# A nanobody against a nucleotidyltransferase domain-containing protein

The surface this nanobody covered on its target, a nucleotidyltransferase domain-containing protein, consisted mainly of one face of a helix and the strands beside it. It was hydrophobic in the middle, with charged side chains around the edges. All the structures and binding effects I describe were inferred by computation, and none was observed in an experiment.

The target sequence: MKALEEEGKEELIEISKRALEKIGERLGIDYAIIFGSAVRGAVTAESDVDFGVKFKEIGKSTDLLKKIAGIKDAVEEKLKRDVDIVIMNGASLGLCYEIFSEGEVVFISNEERFFEEKIKVVTLYLDFKYYLERHWEEKMEKVLYGE

The starting nanobody: QVQLVESGGGLVQAGDSLRLSCAASGRTYSIYGMAWFRQAPGKEREFVAAIILFADDTYYADSVRGRFTISKDNAKNTVNLRMNSLKSEDTAIYYCAATRDVRVPLSTDPGGYDYWGQGTQVTVSS

Folding the sequences together gives this model.
């Protein structure tokens, strides 16, 4: 019988926090954020569970892959689900914004560093989006009303 | 979901060079390794080369080592195969593949890969 296939969002978050509690420091995790369809409130046995993970340092590829495998082992064992790990070190601005906006924090090693980075990403993304929207509006006004 | 599209195949003469490209789209952050396989008529798919996407680690089949180079272009989200000193036995359909398996990102087994392209034909005439 597949226990926990239809877990609630809150339960997935709490289980994820417990899974990462003992390994986060050992694996050099700066912060981890659960996201994906399971966090958007549509939890089913088929829902995707994703984790955005920021590492304190990116080392050799073999060490990074071992860290990712360790995180998957810990969370998949407790969640009884396959998960994807997104490396946030070097991810696009848009992907990081999506993760910060839609996700829930499940591990933090340093709250000040986390909030500084979150504010930076959110501010940069929104400033860029606002600039493009005003530029588009100004361009359309010239096209429609002619000067 | 990840879609893979190969390009760059064609007809060339023995001794020539050719460059294949594989463009990845979709949830590309969920894959850790990509590879090229090839299949000649009547034969099974055979491993050619693989690369770890977040590093420069590569692995080659013995039959192509020293002649082929796998590389990635992160700006274009592509993986390339530069094929030098082509031989008639390199004639095959070349497939791009990608894996979600972080533990074996450089597998030589086709069963280790989750996503596949349509393939591109390479024909080497003597």
């Amino acid at each position: 019988m597949k226990a926990l296939e239809e877990e609630g969002k809150e339960e997935l978050i709490e289980i994820s926090k417990r899974a990462l509690e003992k390994i986060g420091e050992r694996l050099g995790i700066d912060y981890a954020i659960i996201f994906g369809s399971a966090v958007r409130g549509a939890v089913t046995a088929e829902s995707d569970v994703d984790f955005g993970v920021k590492f304190k340092e990116i080392g050799k590829s073999t060490d990074l892959l071992k860290k990712i495998a360790g995180i998957k082992d810990a969370v998949e064992e407790k969640l009884k689900r396959d998960v994807d790990i997104v490396i946030m070190n070097g991810a696009s601005l848009g992907l990081c914004y999506e993760i910060f906006s839609e996700g829930e924090v499940v591990f933090i090693s340093n709250e000040e560093r986390f909030f500084e980075e979150k504010i930076k990403v959110v501010t940069l993304y929104l400033d860029f989006k606002y600039y493009l929207e005003r530029h588009w509006e100004e361009k359309m006004e010239k096209v429609l009303y002619g000067e | 979901q990840v879609q893979l599209v190969e390009s760059g195949g064609g007809l060339v003469q023995a001794g020539d060079s050719l460059r294949l490209s594989c463009a990845a789209s979709g949830r590309t952050y969920s894959i850790y390794g990509m590879a090229w396989f090839r299949q000649a008529p009547g034969k099974e798919r055979e491993f050619v080369a693989a690369i770890i996407l977040f590093a420069d680690d590569t692995y080659y089949a013995d039959s192509v080592r020293g002649r082929f180079t796998i590389s990635k272009d992160n700006a274009k989200n592509t993986v390339n195969l530069r094929m030098n000193s082509l031989k008639s036995e390199d004639t095959a359909i070349y497939y791009c593949a990608a894996t979600r398996d972080v533990r074996v990102p450089l597998s030589t087994d086709p069963g280790g890969y989750d996503y596949w392209g349509q393939g591109t034909q390479v024909t080497v005439s003597s």

I number residues sequentially along each chain, without an antibody numbering scheme. Each mutant was built from the best design so far, which I call the template, and compared with it.

## Proline in place of Thr108

We began in the nanobody's CDR3, with proline in place of Thr108, which had no lasting contact with the target. Predicted affinity was essentially unchanged. The proline made no lasting contact either, and the template stayed as it was.

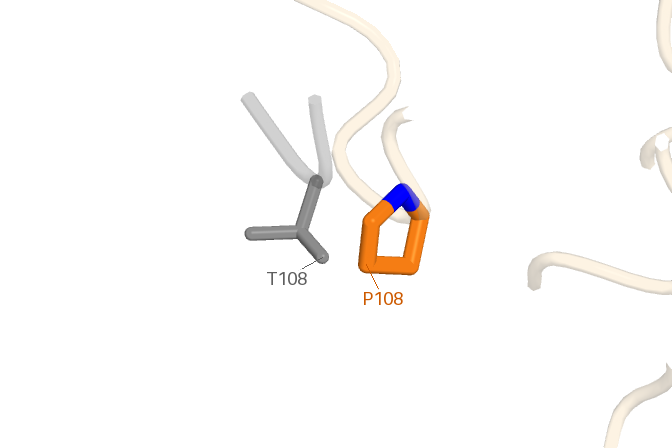
Proline in place of Thr108, with no target residue near enough to draw; close-ups show old side chains gray, new ones orange and target residues blue. Dashes in these pictures mark polar contacts in a single prediction; the description keeps to bonds found in a majority of the models.

## Tryptophan in place of Val102

Also in CDR3, Val102 rested against Leu65, Ile68 and Ala69 of the target's helix. With tryptophan here, predicted affinity decreased sharply. The complex could not be modelled with confidence, and I suspect the double ring was too large to lie where valine had.

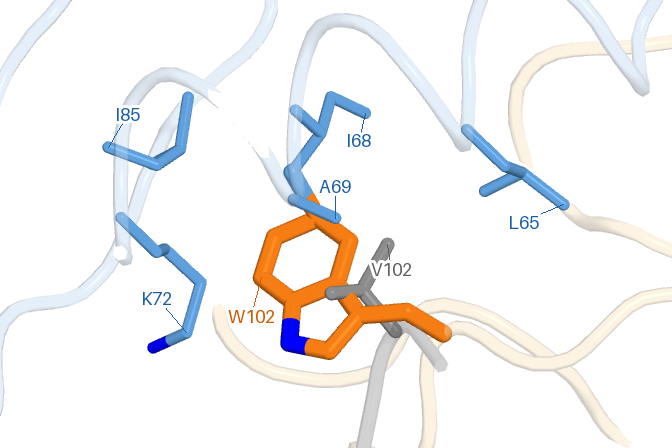
Tryptophan in place of Val102, with the target's Leu65, Ile68, Ala69, Lys72 and Ile85.

## Tyrosines in place of Arg27 and Phe54

This mutant changed Arg27 in CDR1, which formed salt bridges with the target's Asp50 and Asp84, and Phe54 in CDR2, which leaned on the target's Ile87. It was predicted to bind much worse, and its placement was uncertain. Either the lost charge or a new hydroxyl on a hydrophobic surface could have been responsible.

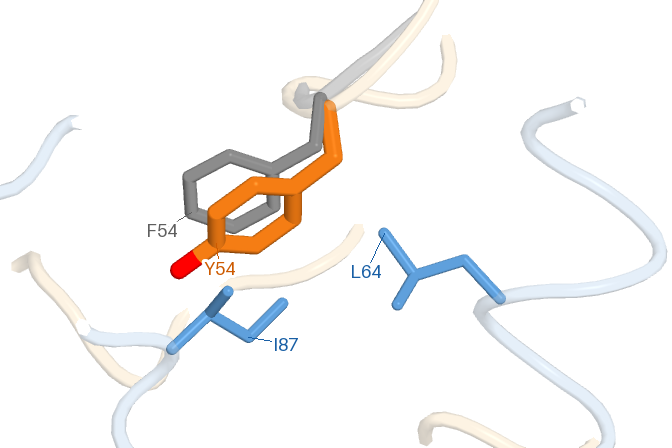
Tyrosine in place of Phe54, with the target's Leu64 and Ile87.

## Tyrosine in place of Pro105

Pro105 in CDR3 lay against the target's Leu65. Putting tyrosine there decreased predicted affinity. The new ring still met Leu65, so the contacts offered no explanation, though the loop may have missed proline's stiffness.

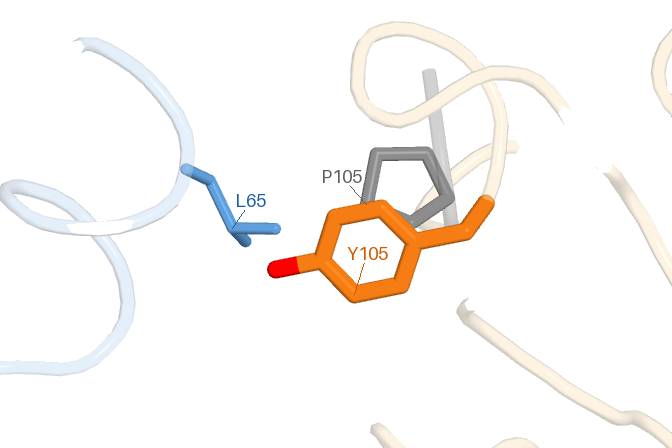
Tyrosine in place of Pro105, with the target's Leu65.

## Serine in place of Tyr32

Tyr32 in CDR1 pressed on the target's Ile68 and hydrogen-bonded to the backbone of Ile85, in a strand. With serine in its place, the nanobody was predicted to bind far worse. No reliable arrangement emerged. Serine kept a hydroxyl, but presumably lacked the reach to use it and the ring to cover Ile68.

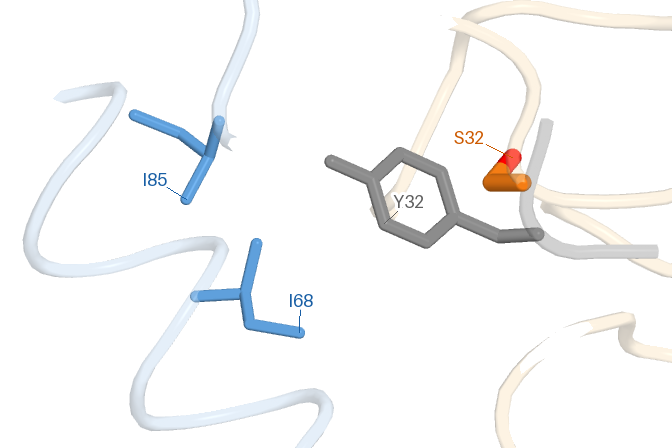
Serine in place of Tyr32, with the target's Ile68 and Ile85.

## Proline in place of Val102 and tyrosine in place of Pro105

These replacements came together, where valine had touched the target's Leu65, Ile68 and Ala69, and proline its Leu65. Predicted affinity increased, and this mutant became the template.

Pro102 kept valine's partners and added the target's Lys72, while Tyr105 touched Thr62 as well as Leu65. Elsewhere, the nanobody's Arg27, Tyr32 and Phe54 gained the target's Asp48, Leu65 and Ser61, respectively. Since Tyr105 alone had been unfavorable, Pro102 apparently made the difference in this pairing, perhaps by bracing the loop against the helix.

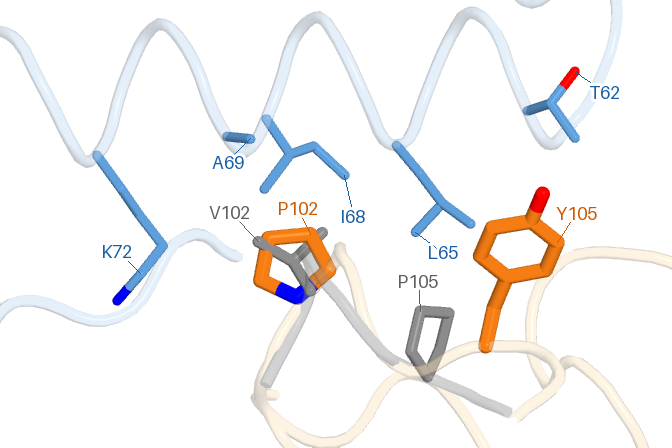
Proline in place of Val102 and tyrosine in place of Pro105, with the target's Thr62, Leu65, Ile68, Ala69 and Lys72.

## Tryptophan in place of Tyr29 and arginine in place of Pro102

In the template, Tyr29 of CDR1 sat among the target's Phe35, Asp50, Val86 and Leu95, hydrogen-bonding to Asp50, while Pro102 lay on the helix. Exchanging them for tryptophan and arginine brought a large decrease in predicted affinity, with no trustworthy model of the complex. Tryptophan lacked the hydroxyl, and arginine would have brought positive charge near the target's Lys72, but I could not separate their effects.

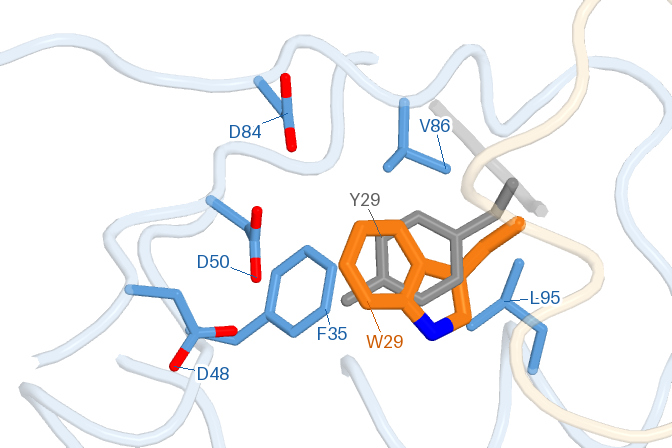
Tryptophan in place of Tyr29, with the target's Phe35, Asp48, Asp50, Asp84, Val86 and Leu95.

## Tyrosine in place of Arg100

Arg100 in CDR3 had mixed surroundings: it formed salt bridges with the target's Asp82 and Asp84 but lay near the similarly charged Lys72. The tyrosine mutant was predicted to bind worse. Its ring found no stable partner, so it seemed to give up the salt bridges for too little in return.

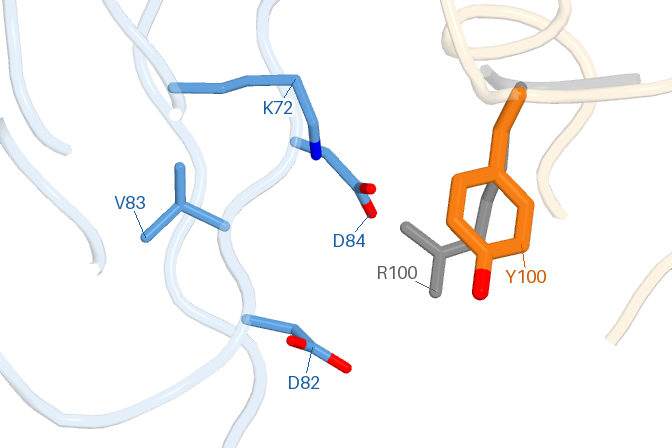
Tyrosine in place of Arg100, with the target's Lys72, Asp82, Val83 and Asp84.

## Leucine in place of Phe54 and tyrosine in place of Pro102

Phe54 now covered the target's Ser61, Leu64, Leu65 and Ile87, and Pro102 its Leu65, Ile68, Ala69 and Lys72. With leucine at the first position and tyrosine at the second, predicted affinity decreased steeply. The nanobody's position became unclear. Lost ring packing at 54, crowding at 102, or both might have been the cause.

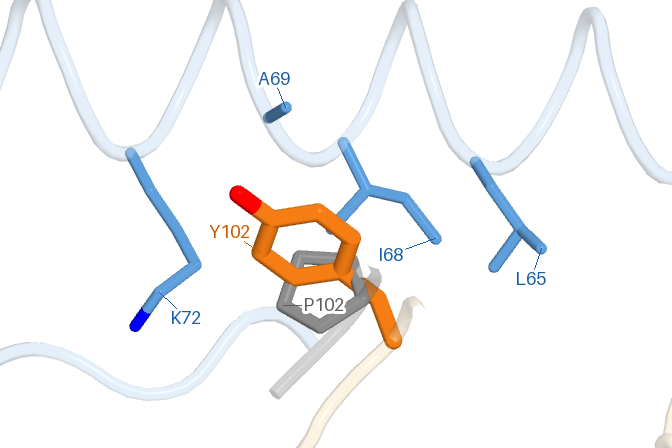
Tyrosine in place of Pro102, with the target's Leu65, Ile68, Ala69 and Lys72.

## Methionine in place of Pro102

Here the only replacement was methionine for Pro102, on that same patch of the target's helix. This mutant was predicted to bind much worse and yielded no dependable complex. Methionine is hydrophobic and flexible, which suggested that the site also required a compact side chain.

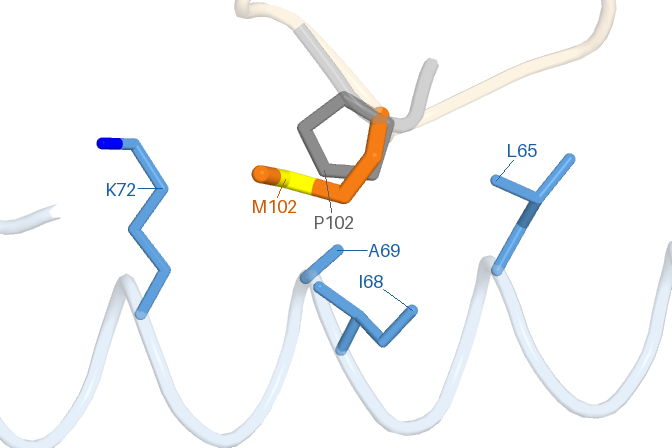
Methionine in place of Pro102, with the target's Leu65, Ile68, Ala69 and Lys72.

## Proline in place of Thr108, alongside Pro102 and Tyr105

Proline was tried again at Thr108, which still had no lasting target contact. This time predicted affinity increased, and the replacement joined the template. Pro108 itself stayed clear of the target, and the nanobody's Tyr105 lost its contact with the target's Leu65, so contacts did not account for the gain. Proline may have steadied a loop shape that the earlier replacements had made available.

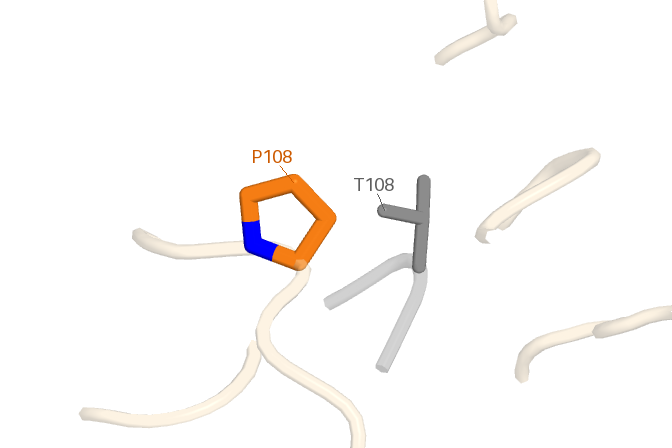
Proline in place of Thr108, with no target residue near enough to draw.

## Aspartate in place of Tyr32

By now Tyr32 touched the target's Leu65, Ile68, Ile85 and Ile87, and kept its hydrogen bond to the Ile85 backbone. Aspartate here caused a large decrease in predicted affinity, and no convincing binding mode was found. Like serine, it was probably too short, and it would also have put a charge among hydrophobic side chains.

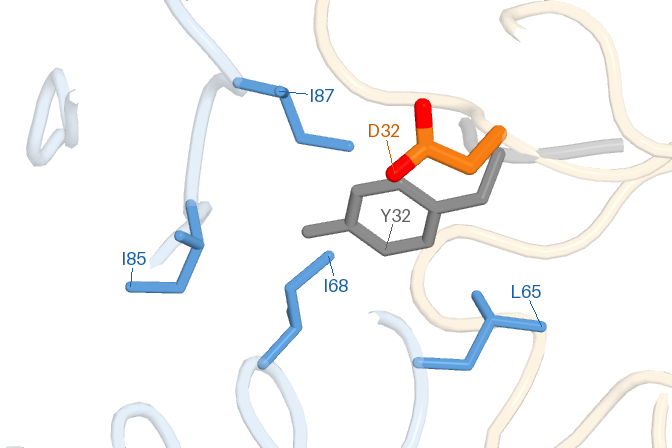
Aspartate in place of Tyr32, laid onto the template's pose, with the target's Leu65, Ile68, Ile85 and Ile87.

## Phenylalanine in place of Arg103

Arg103 in CDR3 lay across the target's Ala69 and formed a salt bridge with Asp73. With phenylalanine instead, the nanobody was predicted to bind far worse and could not be placed reliably. The likeliest cause was the loss of that charge pair, which a neutral ring could not supply.

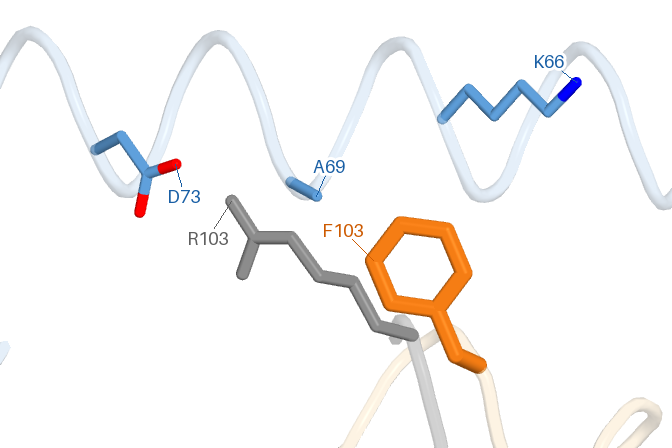
Phenylalanine in place of Arg103, with the target's Lys66, Ala69 and Asp73.

## Phenylalanine in place of Pro102

Phenylalanine was also tried at Pro102, then resting on the target's Leu65, Ile68 and Ala69. Predicted affinity decreased greatly, and the modelled complex was uncertain. Together with tryptophan and methionine, this pointed to a lack of room against the helix.

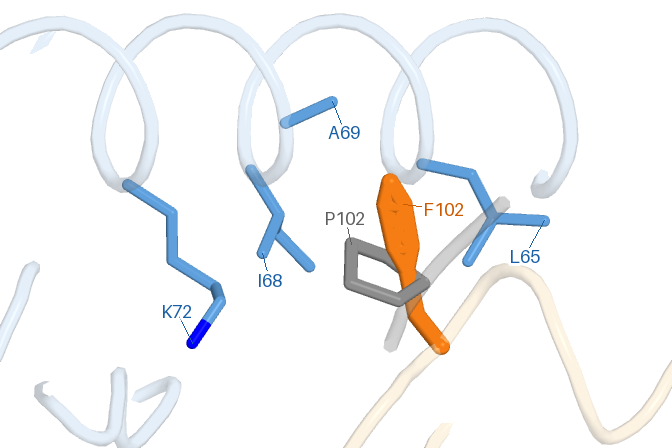
Phenylalanine in place of Pro102, with the target's Leu65, Ile68, Ala69 and Lys72.

## Leucine in place of Phe54

This time leucine alone replaced Phe54, whose ring spanned the target's Ser61, Leu64, Leu65 and Ile87. The mutant was predicted to bind much worse. Leucine kept Leu65 and Ile87 and made a backbone hydrogen bond to Ser61, but no longer reached Leu64. The nanobody's Tyr32 also lost the target's Ile87, and its Asp57 lost a hydrogen bond to the target's Ser61. The broad ring had apparently supported its neighbors too.

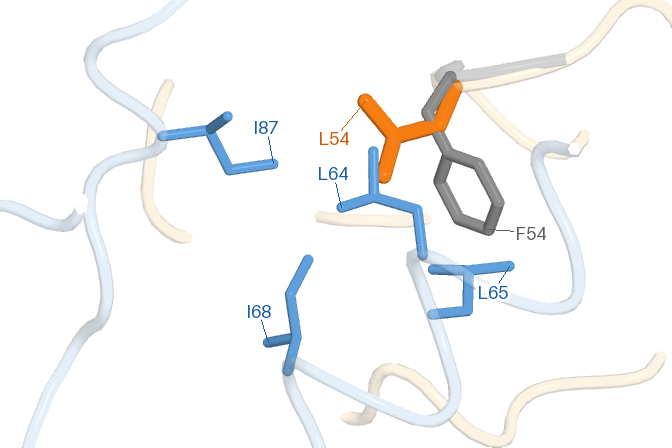
Leucine in place of Phe54, the old binder laid onto the new pose, with the target's Leu64, Leu65, Ile68 and Ile87.

## Leucine in place of Arg100

In this template Arg100 lay against the target's Asp84 and formed a salt bridge with it, still close to Lys72. Leucine in its place decreased predicted affinity. It only grazed Asp84, and the nanobody's Tyr29 lost its hydrogen bond to the target's Asp50. A greasy side chain was probably ill suited to such charged surroundings.

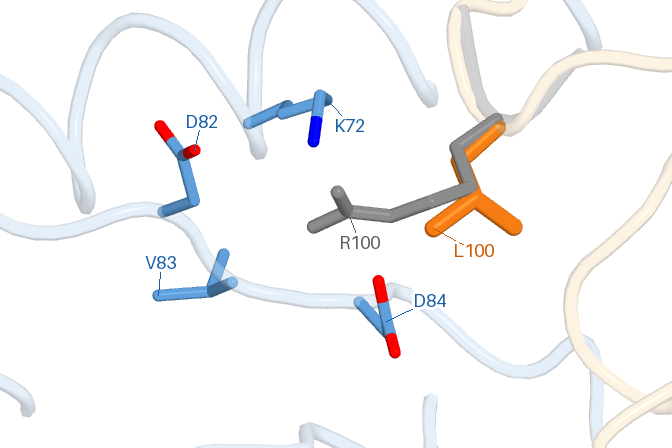
Leucine in place of Arg100, with the target's Lys72, Asp82, Val83 and Asp84.

## Serine in place of Arg100

Serine then replaced the same arginine, between the target's Asp84 and Lys72. The nanobody was predicted to bind better, and Ser100 entered the template. It only brushed those target residues. The nanobody's Tyr29 again lost its bond to the target's Asp50, while its Leu106 gained contact with the target's Leu65.

Tyrosine and leucine had also removed the positive charge near Lys72, so that alone could not explain the gain. Serine perhaps relieved the repulsion without putting bulk or a hydrophobic group among the charges.

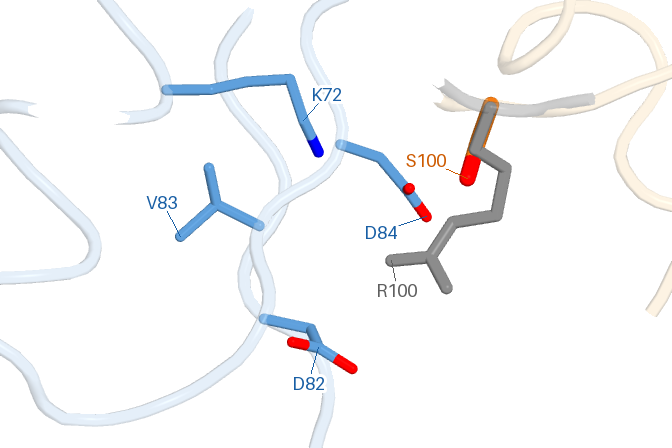
Serine in place of Arg100, with the target's Lys72, Asp82, Val83 and Asp84.

## Valine in place of Ile52

Ile52 in CDR2 made only glancing contact with the target's Ser61 and Leu65. Shortening it to valine decreased predicted affinity sharply. Valine just reached Ser61, and although the nanobody's Arg27 gained the target's Asp48, its Leu106 lost the target's Thr62, Leu65 and Lys66. Isoleucine may have been propping CDR3 against the helix.

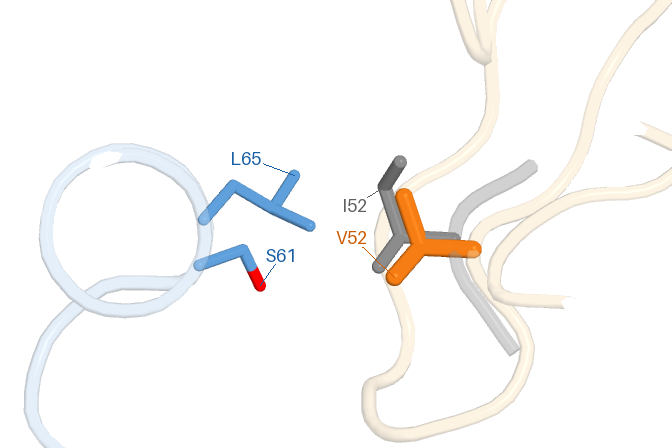
Valine in place of Ile52, with the target's Ser61 and Leu65.

## The resulting design and what the target asked of it

The best design carried Ser100, Pro102, Tyr105 and Pro108, all in CDR3. It was predicted to bind far better than the starting nanobody, and its interface was modelled with confidence.

Its sequence: QVQLVESGGGLVQAGDSLRLSCAASGRTYSIYGMAWFRQAPGKEREFVAAIILFADDTYYADSVRGRFTISKDNAKNTVNLRMNSLKSEDTAIYYCAATSDPRVYLSPDPGGYDYWGQGTQVTVSS

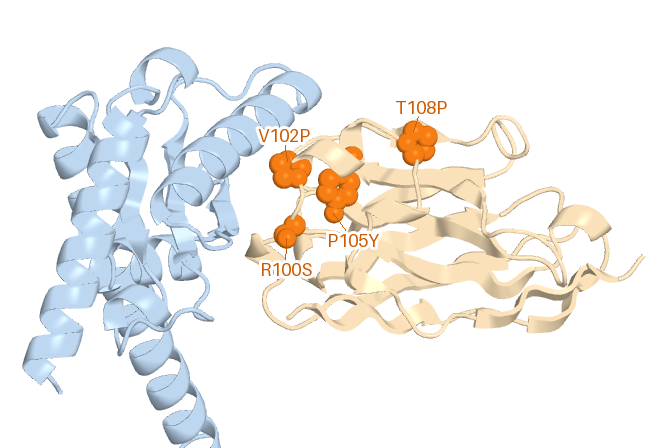
The whole final complex, with the target pale blue, the nanobody pale orange and side chains that differ from the start as orange spheres.

The predictions favored aromatic rings over the target's hydrophobic center: the nanobody's Tyr32, reaching the backbone of the target's Ile85, and its Phe54, spanning the target's Leu64, Leu65 and Ile87. Along the helix they favored a compact residue at nanobody position 102, with Leu106 lying nearby and isoleucine retained at 52.

At the edges, they favored the nanobody's Arg103 opposite the target's Asp73, and a small polar residue at nanobody position 100. Arg27 kept its salt bridges to the target's Asp50 and Asp84, and Tyr29 its contacts with the target's Val86 and Leu95, though neither was replaced alone. Proline at nanobody position 108 helped only once the loop had changed.

What the predictions warned against in the nanobody was smaller side chains at 32, 52 or 54, long or bulky ones at 102, hydrophobic ones at 100, and giving up the positive charge at 103.